Engineer: This site asks a binder to satisfy exposed backbone groups and charged side chains while covering the greasy patches between them. The target is an AprI/Inh family metalloprotease inhibitor from Pseudomonas.

Target sequence: MLLAFGVSGVAMADSQVLPRASEVAGRWQAKSQAGANCSFELQEKDRAVLDPQHCLTSILGFVANSWLVQPDGIVIAGAGLAMPMLFSRRDAGRYSARSKAGVTLWIERGDY

Starting minibinder: QLLYKEKLEPIVKILRISFNDDEVAAYVVSKLSAEETAKEIRKVMPGVMIIIFIDPEKNDPEKDYKNFYINLLIKN

Here is the predicted structure of the unmutated complex.
């Protein structure tokens, strides 16, 4: 008897079910290969990004304004949906992107 | 779910698509501008909020195609 431990509905990079915005919204941490580490919030209302200390701004190189879920990750974009950056899903609650300078950036679900 | 895919297929080439009860998210290729693509989608899905991002990693000015992230918000 072979048991597949790929938990149904929790598949990572190959998930076909789109995560709900309400499930993705909440507190997150941003980290960079250069050592930055800070908190921000993804809001369900208006798909807004709250970054009051401009930490995500310093990591991204642009002011984050909005976000959307996609089949393979989370897109974060600036005002007017400018400069979209796809953070690809790596693990449950852990996503990564690479800046144009080649620096790896992570966003991870923050606990309460 | 299949209904949204079938309505999008005449307008764009779908590379990836996923759904839940509130939202459709797709990654597509279009010969149209983002504004024109949204207009065509509204013709077949009136009342759906449409959000389109151009993929800057795939935006080659030598090509007549554009890669878009598209989200259709079905419930607010």

Analyst: All the structures and outcomes here are computed, and none is measured in an experiment.

Engineer: The first round makes the binder changes D21→E and A25→W. Loop residue D21 pairs with target R20, while A25, on strand 2, touches target L18 and Q70.

Analyst: Predicted affinity rises, and both changes carry forward. E21 keeps the salt bridge, and W25 additionally reaches target P71. The ring plausibly buries more nonpolar surface, though neither change is tested alone.

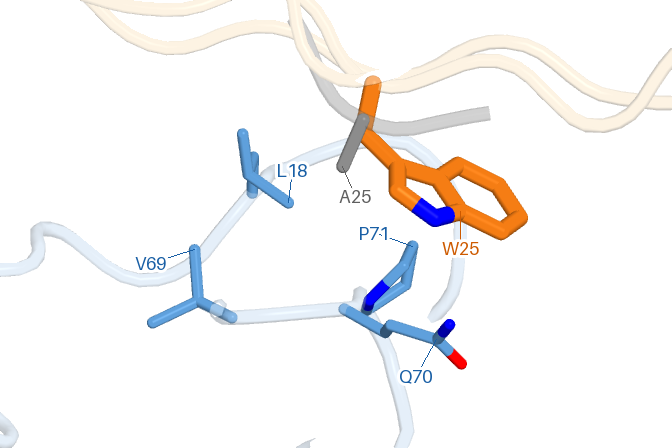
A25→W beside target L18, Q70 and P71, with the old side chain gray, the new one orange and target residues blue. Throughout, dashed lines are the polar contacts of just the one model drawn; only those that persist from model to model count as bonds in the text.

Engineer: What about S18→Q on strand 1? The serine hydrogen-bonds to the backbone of target Q16 and L18.

Analyst: The modelled interaction gets much weaker than in the running best, and no reliable pose emerges. Glutamine may be too long for a position so near the target backbone.

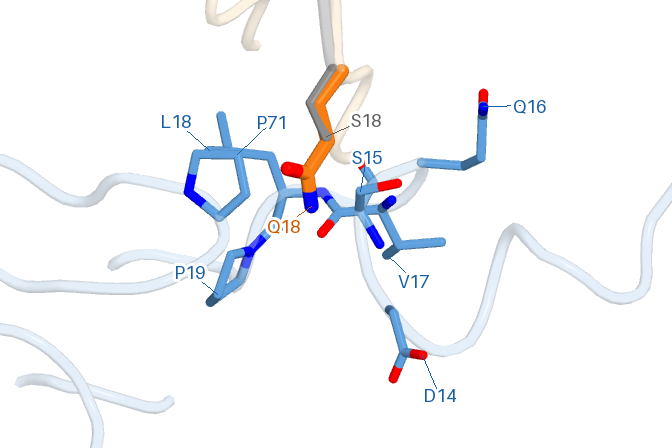
S18→Q laid onto the earlier pose, near target Q16, L18 and P71.

Engineer: Next come E23→P and W25→M, on strand 2. E23 touches target L18 and pairs with R47; W25 covers target L18, Q70 and P71.

Analyst: Predicted affinity falls sharply, with no dependable placement. Proline removes a charge and could distort the strand, while methionine gives up the broad ring. Either could be responsible.

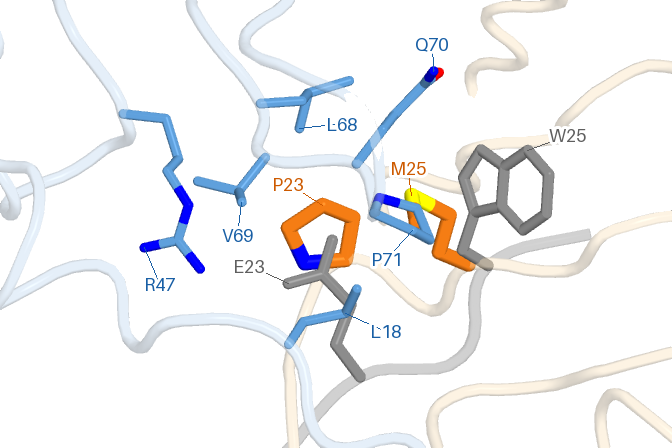
E23→P and W25→M with target L18, R47, Q70 and P71.

Engineer: And S18→A, at the serine that bonds to the target backbone?

Analyst: This is predicted to strengthen binding and becomes the running best. A18 nestles against target Q16, L18 and P71, suggesting that a compact fit matters more than the hydroxyl.

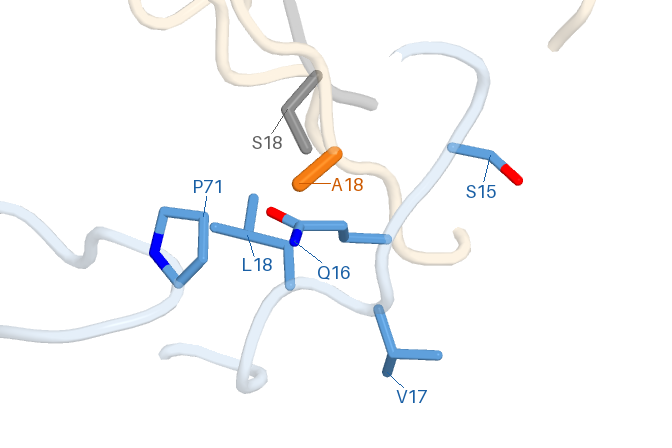
S18→A with target Q16, L18 and P71.

Engineer: How do K5→E and A18→V fare? K5, on helix 1, has no steady target contact, while A18 occupies that niche.

Analyst: Predicted binding is far weaker, and the pose is uncertain. Branched valine may crowd the niche, but the charge reversal could also contribute.

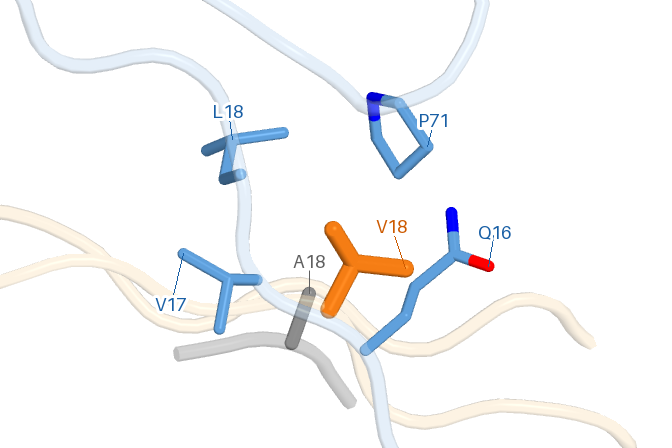
A18→V with target Q16, V17, L18 and P71.

Engineer: L72, on strand 4, makes no lasting contact with the target. What does L72→H do?

Analyst: Computed affinity drops steeply, leaving no trustworthy pose. Interface contacts don't explain it; a polar ring might disturb the binder's own fold.

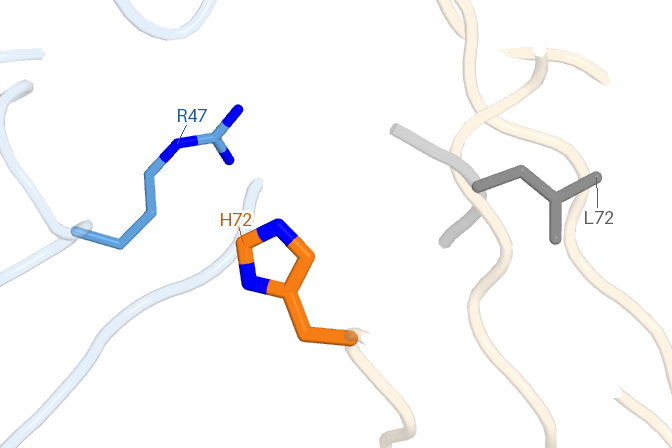
L72→H laid onto the earlier pose, near target R47.

Engineer: Now I17→F with F19→R, on strand 1. I17 pairs backbone to backbone with target Q16, and F19 with target Q16 and L18.

Analyst: The pair is predicted to weaken binding greatly, and the complex cannot be placed reliably. The new side chains may unsettle the strand pairing, but their effects aren't separated.

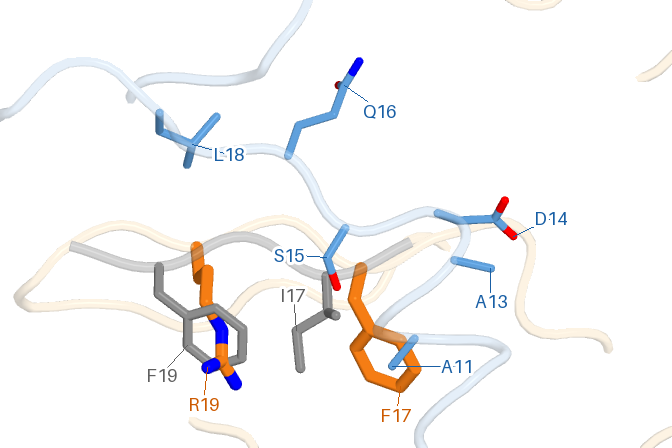
I17→F and F19→R with target S15, Q16 and L18.

Engineer: What of F19→Y and W25→F? F19 makes those backbone bonds, and W25 lies over target L18, Q70 and P71.

Analyst: The modelled interaction gets far weaker, without a convincing pose. Staying aromatic is apparently insufficient: the added hydroxyl, the smaller ring or both may be costly.

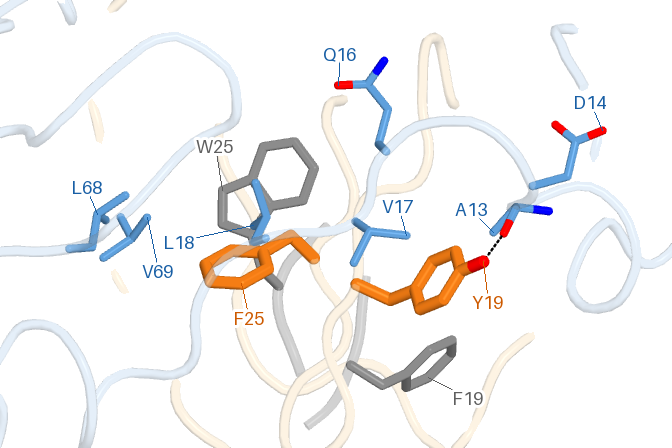
F19→Y and W25→F with target Q16, L18 and V69.

Engineer: E21→K reverses a loop charge that pairs with target R20.

Analyst: Predicted affinity holds about level, so the running best keeps E21. K21 sits near the like-charged arginine, perhaps tolerated because neighbouring binder D22 still offers an acid.

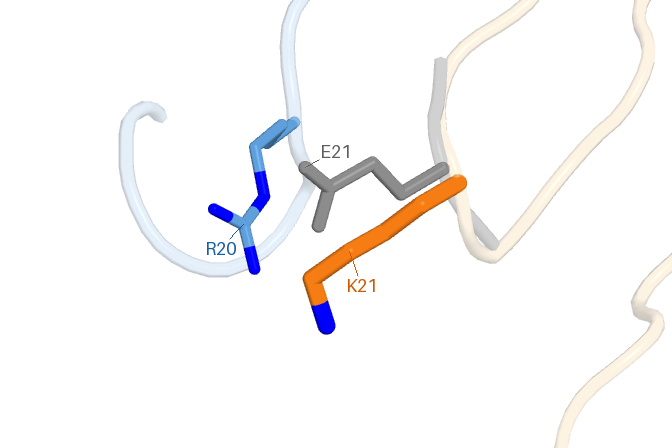
E21→K with target R20.

Engineer: Then A18→M and E23→Q? A18 touches target Q16, L18 and P71, and E23 forms the salt bridge to target R47.

Analyst: There is a large fall in predicted affinity. M18 adds contact with target V17, and Q23 bonds to the backbone of target V69, but the salt bridges to target R47 and D72 vanish, as does binder N71's hydrogen bond. Crowding and lost charge are both plausible causes.

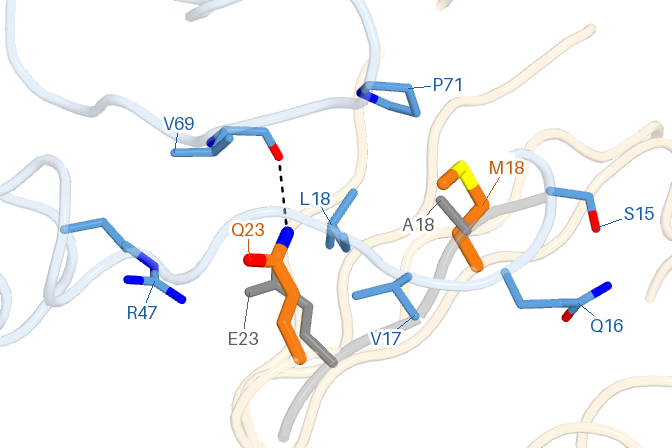
A18→M and E23→Q with target V17, L18, R47 and V69.

Engineer: This round combines F19→H and I52→M. F19 pairs with the target backbone, and I52, on strand 3, grazes target L81.

Analyst: Modelled binding is essentially unchanged, and neither is kept. H19 preserves the backbone bonds and adds a hydrogen bond to target S15, while M52 stays marginal. The pairing seems not to require phenylalanine itself.

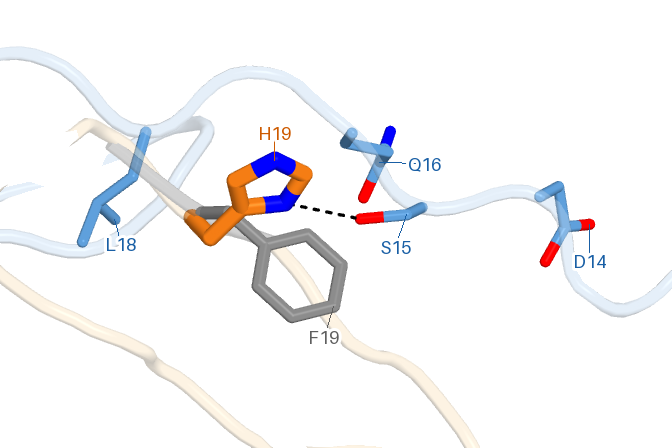
F19→H with target S15, Q16 and L18.

Engineer: What about R16→L and F19→M? R16, on strand 1, bonds to target Q16 and pairs with D72; F19 makes its backbone bonds.

Analyst: Predicted affinity falls a long way. The pose shifts, and both new side chains touch target M12. M19 keeps the backbone pairing, so I suspect the lost arginine contacts, though that isn't isolated.

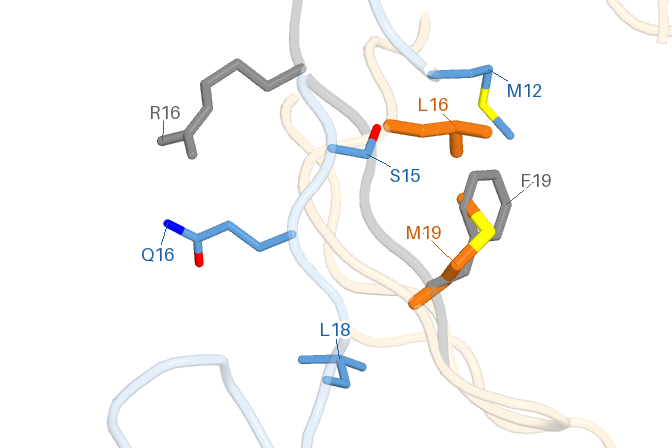
R16→L and F19→M near target M12, Q16 and L18, with the old binder laid onto the new pose.

Engineer: And N71→M on strand 4? The asparagine rests against target L68 and bonds to the backbone of V69.

Analyst: That is predicted to weaken binding severely. The binder shifts, with M71 only brushing target Q70, V75 and P84. Methionine cannot replace the amide's hydrogen bond, which probably helps position the sheet.

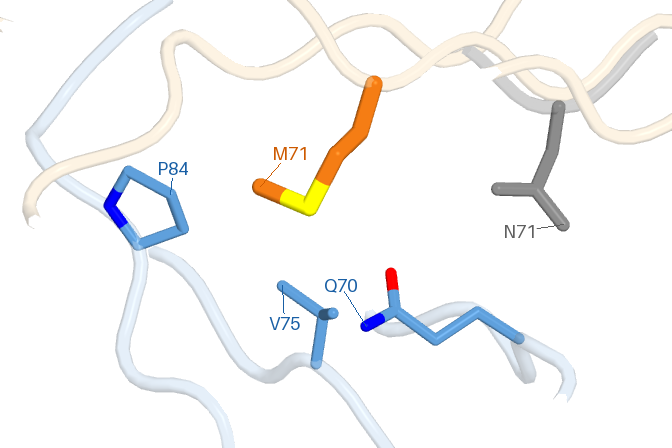
N71→M near target Q70, V75 and P84, with the old binder laid onto the new pose.

Engineer: I17→F returns, with E21→D. I17 bonds through its backbone to target Q16, and E21 pairs with target R20.

Analyst: The modelled interaction gets stronger, giving a new running best. D21 keeps the salt bridge and F17 merely skims target S15 and Q16, so the contacts don't explain the gain. It does point to F19→R as the likelier problem in the earlier pair.

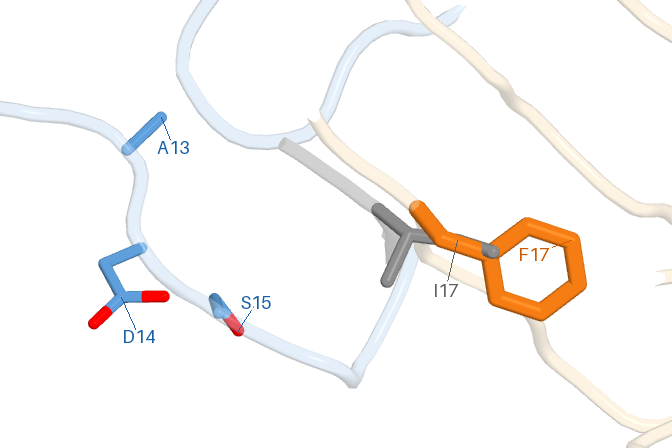
I17→F with target A13, D14 and S15.

Engineer: How about Y69→L? This strand 4 tyrosine leans on target Q70 and L86.

Analyst: Computed affinity is much lower. L69 hardly reaches target Q70 and loses L86, suggesting that leucine is too short to span them.

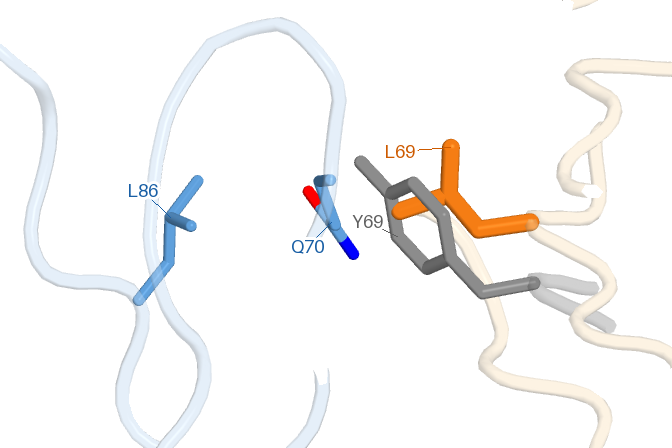
Y69→L with target Q70 and L86.

Engineer: Y27→M changes a strand 2 residue with no consistent target contact.

Analyst: Predicted affinity falls heavily. M27 has no steady contact either, but binder P56 and Y69 both lose target L86. The tyrosine may support the binding face indirectly.

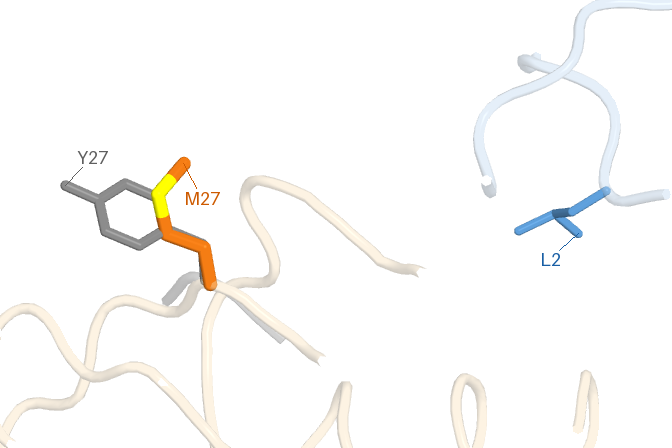
Y27→M with target L2.

Engineer: And F17→Y with E23→L? F17 skims target S15 and Q16; E23 touches target L18 and pairs with R47.

Analyst: The modelled interaction gets much weaker. Y17 makes backbone bonds to target D14 and Q16, while L23 keeps target L18 but loses the salt bridge. Binder D22 switches from target R20 to R47. Losing the acid may disrupt the charge network, although the changes aren't separated.

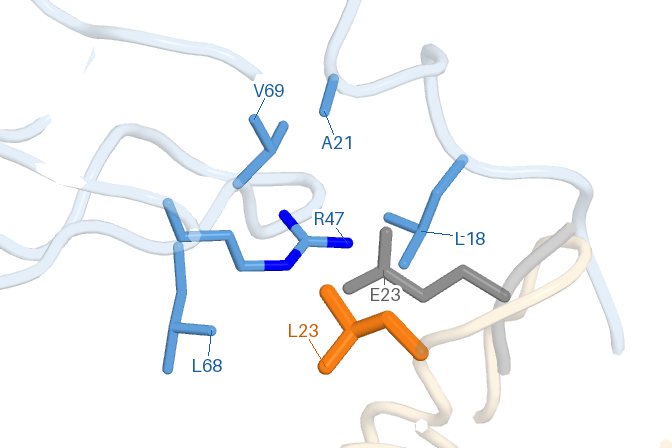
E23→L with target L18, R47 and V69.

Engineer: Which design is best overall?

Analyst: The one carrying I17→F, S18→A and A25→W, with D21 restored. It has a confident modelled interface and is predicted to bind far better than the start.

Its sequence is: QLLYKEKLEPIVKILRFAFNDDEVWAYVVSKLSAEETAKEIRKVMPGVMIIIFIDPEKNDPEKDYKNFYINLLIKN

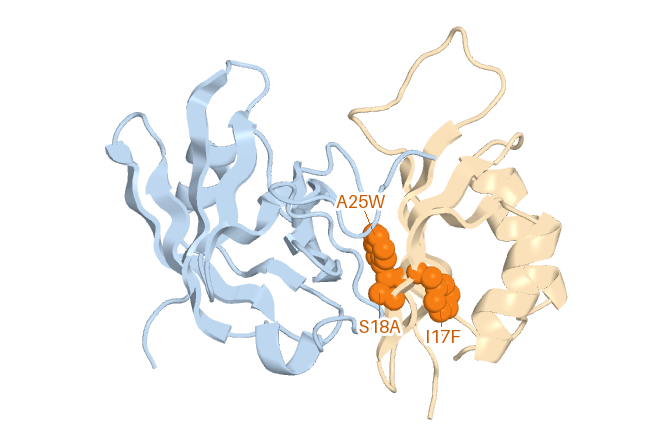
The final complex, with the target pale blue, the binder pale orange and side chains that differ from the start as orange spheres.

Engineer: So what does this target want from a binder?

Analyst: The predictions favor a strand paired through binder position 19 with the backbone of target Q16 and L18, a small alanine at 18, and a broad tryptophan at 25 over target L18, Q70 and P71. They favor complementary charges around that patch: binder R16 for target D72, E23 for target R47, and an acidic loop for target R20, though position 21 tolerates lysine. Binder I51 and F53 cover the nonpolar surface around target L68 and L81, N71 supplies an amide for the target backbone, and Y69 supplies aromatic reach.

Single changes argue against glutamine at 18 and against the replacements tried for binder N71, Y69, Y27 and L72, even though the last two have no steady target contact. Paired changes argue, less firmly, against other bulky residues at 18, a smaller residue at 25, arginine at 19, and removing the charges at 16 and 23.